The target is the ricin B lectin domain-containing protein from Amanita thiersii Skay4041.

Target sequence: MSLPNGTYLILNVRQNNAALLQDKNDGTPVVAAPPDEKDQKQQWEVTGQGNNYTIRNVSAFMFANNGNRAQAGAALEGRRASQQYKVTETRISGQYTIATTDSRFFWQLADNQTGSSVLLSDAGTDQRSWWIFQRLF

Starting binder sequence: SAEEQLRRAREFKRTAIINYEEAVGQYKAEGASEGEVEEMKREYEEFLETMRARIRELERLAAEERRRRGQ

Modelled complex:
Amino acid sequence: MSLPNGTYLILNVRQNNAALLQDKNDGTPVVAAPPDEKDQKQQWEVTGQGNNYTIRNVSAFMFANNGNRAQAGAALEGRRASQQYKVTETRISGQYTIATTDSRFFWQLADNQTGSSVLLSDAGTDQRSWWIFQRLF
Amino acid sequence: SAEEQLRRAREFKRTAIINYEEAVGQYKAEGASEGEVEEMKREYEEFLETMRARIRELERLAAEERRRRGQ
């Protein structure tokens, strides 16, 4: 089932942390933080673009973007330029992967530490690459 | 409930306007051209319209919930 357009917390299944963008500077890494639905730095506008989505931080008004080259280890950052992602439900209802449009690399949190970067990984079946989109409105 | 979602949406809209104004200011300070600022404004106006539409829908849903609970 596709995600409706809306504002969400994006929660990592394995690590139980939310994706957060700290400031409005171009290139700031997207990092992990304890979930707090009232913190606009953790709120993301998710908008359908055909079969793909853009994901823009509410506080920073910056798009999540992995930079010029999709590869394992690339950091998700806040950028003014949009980048599209495939958001696909896993075999577990309500849990999703967030992948580059070529389906090769997936958003992942490797550990449960606050401040850890969200990185691209080639592991799409790993729960560290699975996310819950908690709709705020 | 639709009433709680409506309250959250209204609060979100209020703070989003503040965030946008700060973002525009920072973008200009970083040397954005007039054209780049106008593009950001257009994107914001589209976002604001989606928020208005969602709020209108939530107002309808909240009113329906009130009718179901009683007169």
């Amino acid at each position: 089932m596709s995600l409706p357009n809306g504002t969400y917390l994006i929660l990592n299944v394995r690590q139980n942390n939310a994706a957060l963008l700290q400031d409005k500077n171009d290139g700031t890494p997207v990092v992990a933080a304890p979930p707090d639905e009232k913190d606009q730095k953790q709120q993301w506008e998710v908008t359908g673009q055909g079969n793909n989505y853009t994901i823009r931080n509410v506080s920073a008004f910056m798009f999540a973007n992995n930079g010029n080259r999709a590869q394992a280890g690339a950091a998700l950052e806040g950028r003014r330029a949009s980048q599209q992602y495939k958001v696909t439900e896993t075999r577990i209802s309500g849990q999703y992967t967030i992948a580059t449009t070529d389906s090769r690399f997936f958003w992942q949190l490797a550990d449960n530490q606050t401040g850890s970067s969200v990185l691209l990984s080639d592991a799409g079946t790993d729960q560290r690459s699975w996310w819950i989109f908690q709709r705020l409105f | 409930s639709a009433e709680e979602q409506l309250r959250r949406a209204r609060e979100f809209k209020r703070t989003a306007i503040i965030n946008y104004e700060e973002a525009v200011g920072q973008y200009k300070a970083e040397g954005a051209s007039e054209g780049e600022v106008e593009e950001m404004k257009r994107e914001y106006e589209e976002f604001l319209e989606t928020m208005r539409a969602r709020i209108r829908e939530l107002e309808r849903l909240a009113a329906e919930e009130r009718r179901r609970r009683g007169q």

All structures here are predicted, and every outcome is inferred from them rather than measured.

## Candidate 1

Problem: The parent sequence, meaning the best design so far, is initially the starting binder. How do the mutations p.Asn19Ser and p.Glu22Trp, in its first helix, affect its rank?

Solution: The candidate ranks lower and is dropped. In the parent sequence, Asn19 hydrogen-bonds to target Gln40 and rests against target Ser59, while binder Glu22 forms a salt bridge with target Lys24. The variant cannot be placed reliably on the target. Serine's shorter reach or the lost negative charge could be responsible.

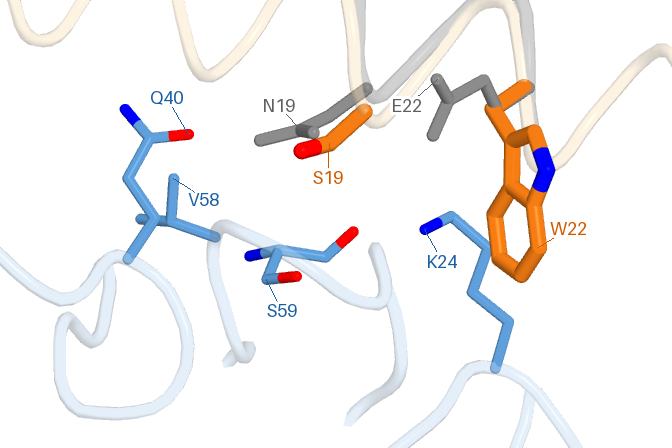
Mutations p.Asn19Ser and p.Glu22Trp are overlaid on the parent pose, with old side chains gray, new ones orange, and target Lys24, Gln40, Val58 and Ser59 blue. In every panel, a dashed line is a polar contact in that particular model; only those that persist from model to model count as bonds in the text.

## Candidate 2

Problem: What does p.Thr15Lys do in helix 1?

Solution: It ranks far higher and enters the parent sequence. Threonine's hydrogen bond to target Gln40 gives way to lysine packing against that residue, and binder Arg8 loses its salt bridge with target Glu37. These contacts do not explain so large a gain.

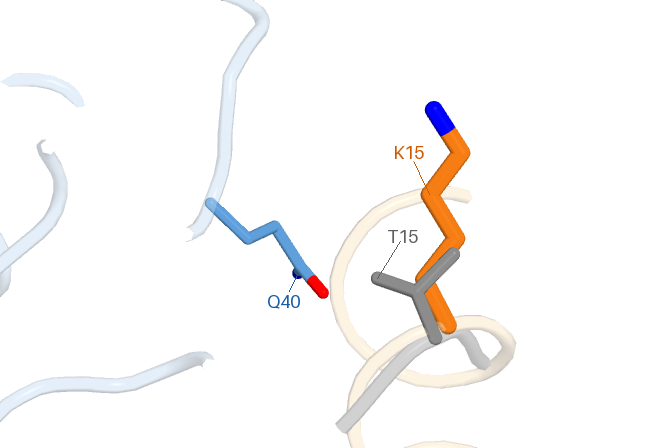
Mutation p.Thr15Lys is shown beside target Gln40.

## Candidate 3

Problem: How does p.Asn19Leu fare, one turn further along?

Solution: Leucine ranks lower, so asparagine stays. The new side chain lies against target Gln40 and Ser59 but cannot form asparagine's hydrogen bond to Gln40. Since the two are similar in size, this patch probably prefers a polar partner.

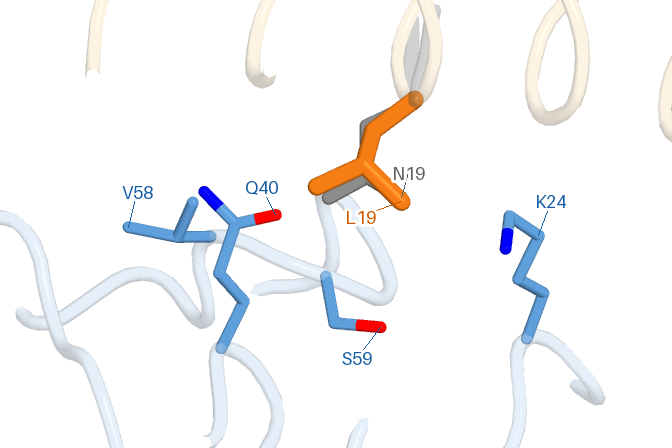
Target Lys24, Gln40, Val58 and Ser59 are drawn around p.Asn19Leu.

## Candidate 4

Problem: Where does p.Met51Tyr, in helix 2, leave the design?

Solution: It ranks lower and is set aside. Methionine has no persistent target contact. Tyrosine reaches target Phe137, but binder Phe12 loses its packing against target Thr7 and Val58, suggesting that the added ring disturbs an existing fit.

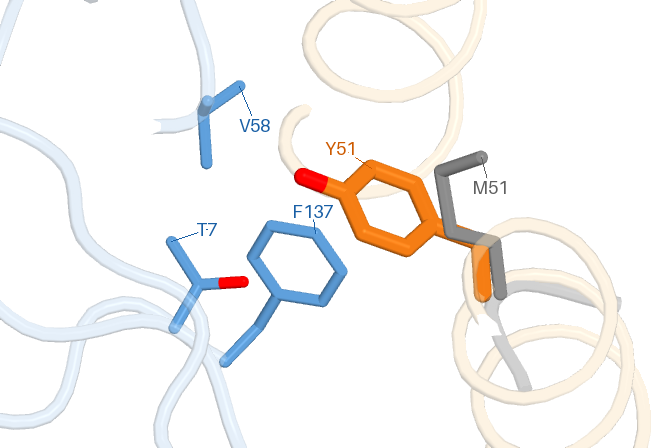
Mutation p.Met51Tyr appears with target Thr7, Val58 and Phe137.

## Candidate 5

Problem: What follows when p.Tyr44Phe removes a hydroxyl from helix 2?

Solution: The candidate ranks far higher and becomes the parent sequence. Either ring sits against target Phe61, and binder Phe12 now also meets target Gln40. A hydroxyl is costly to bury without a partner, which may explain the preference for phenylalanine at this hydrophobic site.

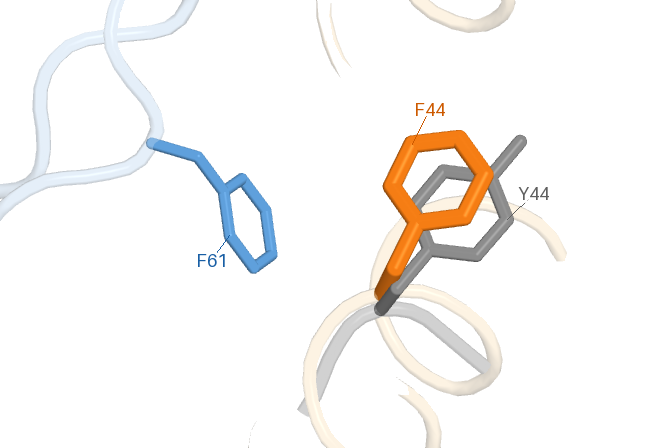
Mutation p.Tyr44Phe is shown next to target Phe61.

## Candidate 6

Problem: How do p.Tyr20Phe in helix 1 and p.Met51Val in helix 2 perform together?

Solution: The pair ranks higher, and both are carried forward. Binder position 20 keeps its contact with target Phe61, while position 51 still has no lasting partner. Hydrogen bonds appear from the binder's Ala16 backbone to target Gln40 and from binder Asn19 to target Lys24. A less polar ring beside Phe61 plausibly helps again, though neither mutation is tested alone.

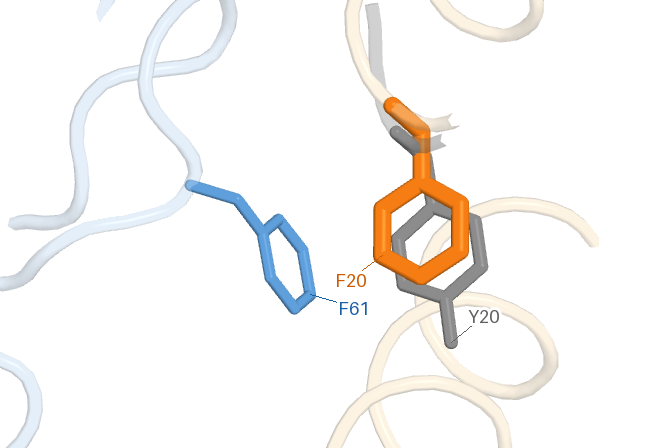
Target Phe61 is drawn with p.Tyr20Phe.

## Candidate 7

Problem: What is the effect of p.Tyr27Leu, late in helix 1?

Solution: The design ranks lower, and tyrosine is retained. Leucine still touches target Arg80, and binder Phe47 gains contact with target Phe61, but binder Asn19 loses its hydrogen bond to target Lys24. A flat aromatic face may suit arginine's charged group better than a branched aliphatic chain does.

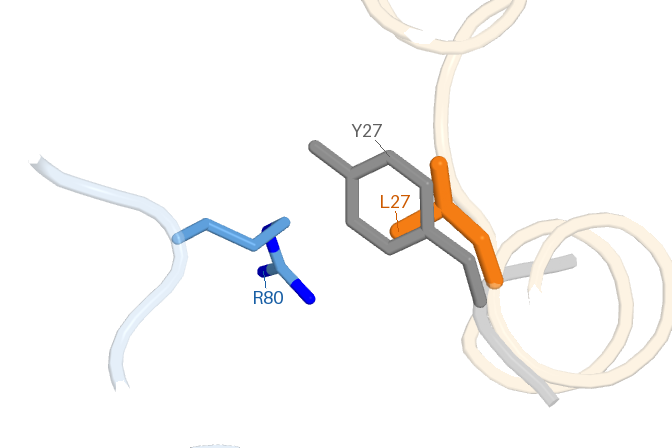
Mutation p.Tyr27Leu appears beside target Arg80.

## Candidate 8

Problem: How does p.Tyr27Phe compare with the parent sequence?

Solution: It ranks about level and is not adopted. Phenylalanine lies against target Arg80 as tyrosine does. Taken with the leucine result, this suggests that the ring matters more than its hydroxyl.

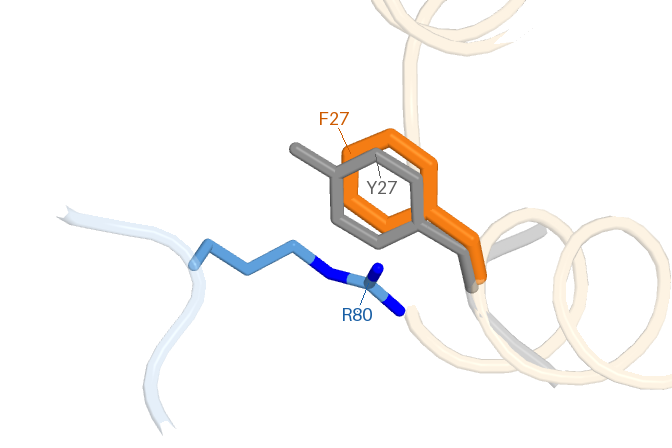
Target Arg80 is shown with p.Tyr27Phe.

## Candidate 9

Problem: What happens with p.Gln26Leu in helix 1 plus p.Phe47Arg in helix 2?

Solution: This candidate ranks far lower and is discarded. Leucine keeps glutamine's contact with target Lys24 but loses its hydrogen bond to target Asn25. Where phenylalanine packs against target Glu45 and Val58, arginine forms a salt bridge with Glu45 and leaves Val58.

Binder Tyr27 gains a hydrogen bond to the target's Phe61 backbone, but binder Phe12, Ala16 and Asn19 lose interactions with target Gln40 or Lys24. The new charge pair apparently cannot offset these losses, for which either mutation could be responsible.

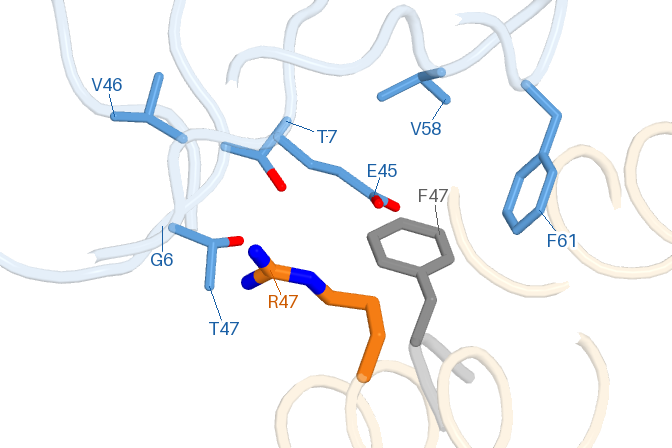
Mutation p.Phe47Arg is shown among target residues including Thr7, Glu45, Val58 and Phe61.

## Candidate 10

Problem: Does reversing a charge in helix 1 with p.Lys15Asp alter the rank?

Solution: The rank is essentially unchanged, and lysine stays. Both side chains rest against the uncharged target Gln40, so positive charge is unlikely to explain lysine's advantage over threonine.

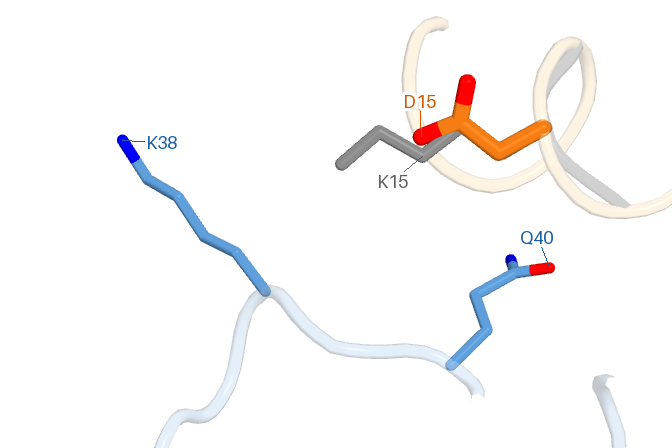
Mutation p.Lys15Asp appears with target Lys38 and Gln40.

## Candidate 11

Problem: How does the design respond to p.Tyr27Glu?

Solution: It ranks far lower, so tyrosine remains. Glutamate might be expected to pair with target Arg80, yet it only grazes that residue and target Lys24 and Met62. Binder Asn19 also loses its hydrogen bond to Lys24, and binder Met40 leaves target Phe61. Opposite charge seems a poor substitute for the ring's packing against arginine.

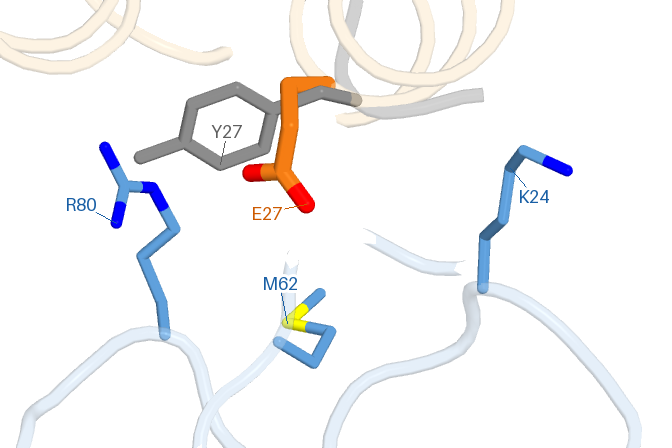
Target Lys24, Met62 and Arg80 are drawn around p.Tyr27Glu.

## Candidate 12

Problem: Where does p.Glu22Tyr in helix 1, combined with p.Phe47His in helix 2, rank?

Solution: The combination ranks far lower, and neither mutation is kept. In the parent sequence, Glu22 pairs with target Lys24, and binder Phe47 covers target Glu45 and Val58. The variant's placement is too uncertain to assign contacts. Losing the charge, introducing a smaller and more polar ring, or both could account for the fall.

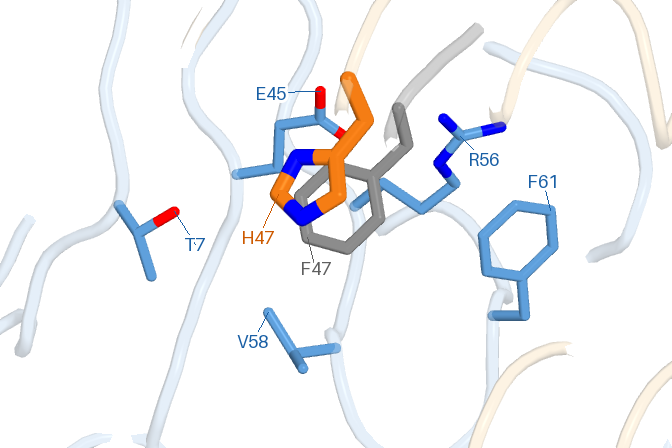
Mutation p.Phe47His is shown with target Thr7, Glu45, Arg56, Val58 and Phe61.

## Candidate 13

Problem: What comes of p.Gln26Val in helix 1?

Solution: Valine ranks higher and joins the parent sequence. Glutamine touches target Lys24 and hydrogen-bonds to target Asn25, whereas valine packs against both. A compact side chain may fit this loop with less loss of flexibility, outweighing the missing bond.

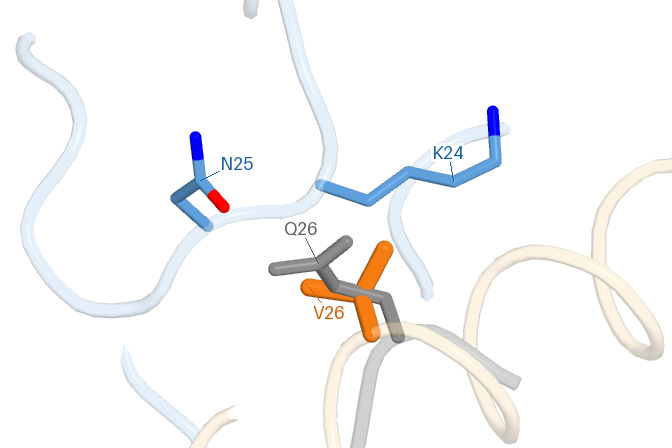
Mutation p.Gln26Val appears beside target Lys24 and Asn25.

## Candidate 14

Problem: How do p.Ala23Trp in helix 1 and p.Phe47Gln in helix 2 fare?

Solution: Together they rank far lower and are dropped. Tryptophan keeps alanine's contact with target Lys24 and hydrogen-bonds to the target's Ala60 backbone. Glutamine hydrogen-bonds to target Glu45 and Arg56 but gives up phenylalanine's packing against target Phe61.

Further bonds form to the target backbone, while those from binder Phe12 and Ala16 to target Gln40, and from binder Asn19 to target Lys24, disappear. Added bulk at position 23 or the missing ring at position 47 may shift the helices.

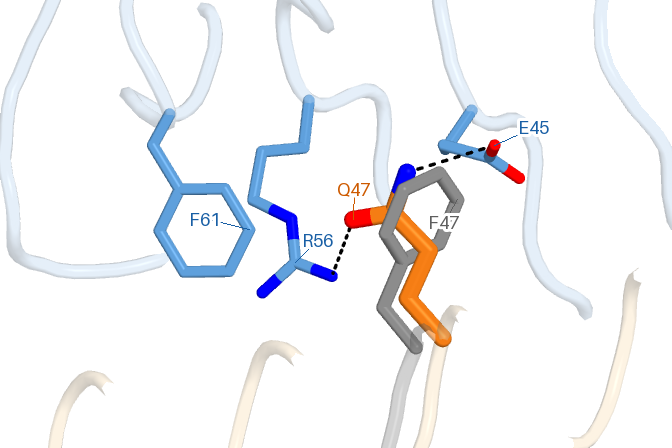
Target Glu45, Arg56 and Phe61 are shown around p.Phe47Gln.

## Candidate 15

Problem: What does lengthening a side chain with p.Asn19Gln do?

Solution: The candidate ranks about the same, leaving asparagine in place. Asparagine now hydrogen-bonds to target Lys24, Gln40 and Ser59, and glutamine preserves the bonds to Lys24 and Ser59. Keeping an amide may be why it is tolerated better than leucine.

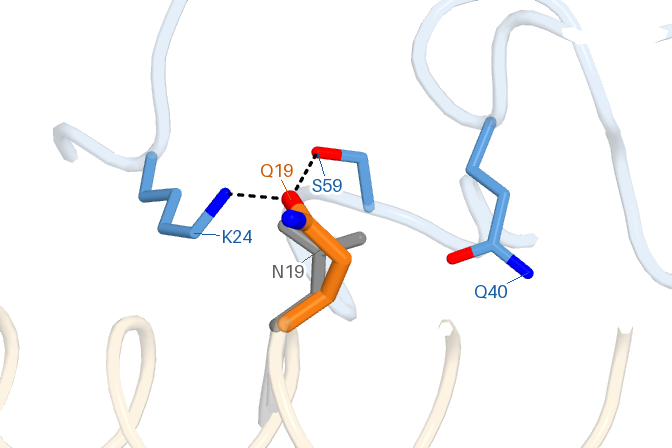
Mutation p.Asn19Gln is drawn with target Lys24, Gln40 and Ser59.

## Candidate 16

Problem: What results from pairing p.Lys15Asp with the helix 2 mutation p.Met40Trp?

Solution: The rank holds steady, and the parent sequence stands. Aspartate only brushes lysine's packing partner, target Gln40. Tryptophan retains methionine's contacts with target Phe61 and Arg80 and adds a hydrogen bond to the Phe61 backbone. Binder Glu30 replaces binder Glu43 in a salt bridge with Arg80, so this region appears adaptable.

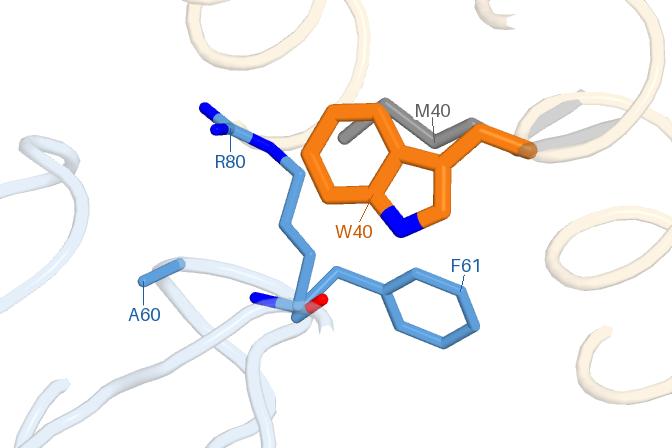
Mutation p.Met40Trp appears with target Ala60, Phe61 and Arg80.

## Candidate 17

Problem: How does p.Gln5Lys, early in helix 1, perform alongside p.Met40Arg?

Solution: The pair roughly ties with the parent sequence and is not retained. Neither residue at binder position 5 contacts the target consistently. Arginine loses methionine's packing and sits near the like-charged target Arg56. Contacts from binder Val26 to target Asn25 and from binder Glu43 to target Arg80 also go. Binder Tyr27 may compensate by touching target Met62 and hydrogen-bonding to the target backbone at Ala60 and Phe61.

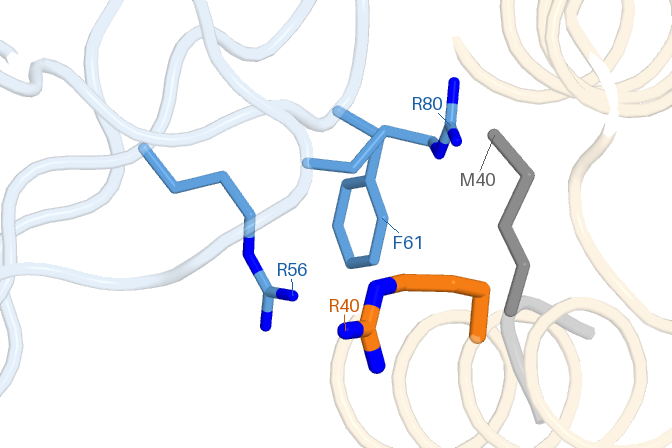
Target Arg56, Phe61 and Arg80 are drawn with p.Met40Arg.

## Candidate 18

Problem: What do p.Met40Phe and p.Phe47Tyr do together in helix 2?

Solution: They leave the rank about where it is and are not carried forward. Binder position 40 keeps target Phe61 but loses target Arg80. Tyrosine preserves phenylalanine's packing against target Glu45 and Phe61, reaches target Val58 and hydrogen-bonds to target Thr7. Binder Glu43 leaves Phe61 and cedes its Arg80 salt bridge to binder Glu30. The result is consistent with position 47 favoring a six-membered aromatic ring.

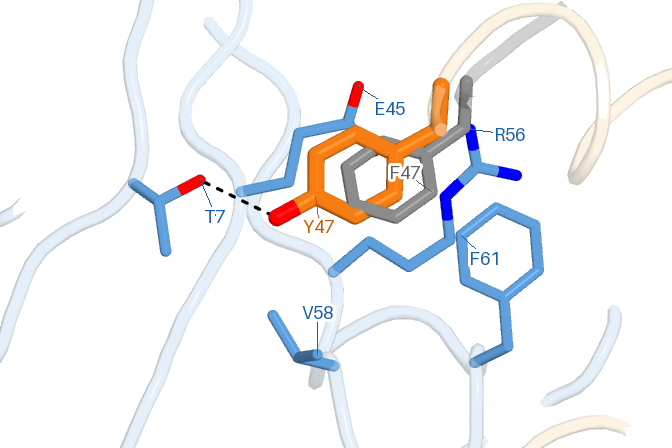
Mutation p.Phe47Tyr is shown with target Thr7, Glu45, Arg56, Val58 and Phe61.

## What the predictions favor

The best design is candidate 13, which ranks far higher than the start and has a confidently predicted interface. It carries p.Thr15Lys, p.Tyr20Phe, p.Gln26Val, p.Tyr44Phe and p.Met51Val.

Final binder sequence: SAEEQLRRAREFKRKAIINFEEAVGVYKAEGASEGEVEEMKREFEEFLETVRARIRELERLAAEERRRRGQ

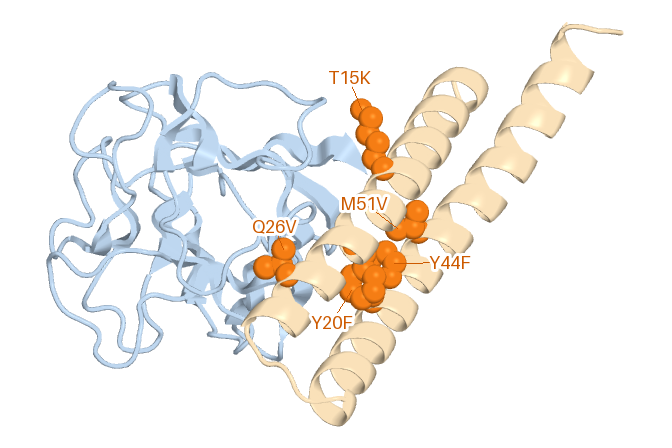
The final complex shows the target in pale blue and the binder in pale orange, with side chains that differ from the start as orange spheres.

The predictions favor a hydrophobic cluster around target Phe61, built from binder Phe20, Met40, Phe44 and Phe47. The evidence for phenylalanine over tyrosine is clearest at position 44. In paired mutations, position 47 accepts tyrosine and position 40 accepts varied side chains. Binder Phe12 covers another patch at target Thr7, Val58 and Phe137.

Along the target's loops, the favored binder has an amide at position 19 for Lys24 and Ser59, valine at 26 for Lys24 and Asn25, and an aromatic ring at 27 for Arg80. Lysine or aspartate serves at binder position 15, beside target Gln40. Binder Glu22 and Glu43 supply modelled salt bridges, though neither is tested alone.

The binder residues to avoid are threonine at 15, leucine at 19, leucine or glutamate at 27, and tyrosine at 44 or 51. Paired mutations also caution, less certainly, against serine at 19, large rings at 22 or 23, and arginine, histidine or glutamine at 47. Overall, the predictions favor preserving aromatic packing over trading it for extra hydrogen bonds or salt bridges.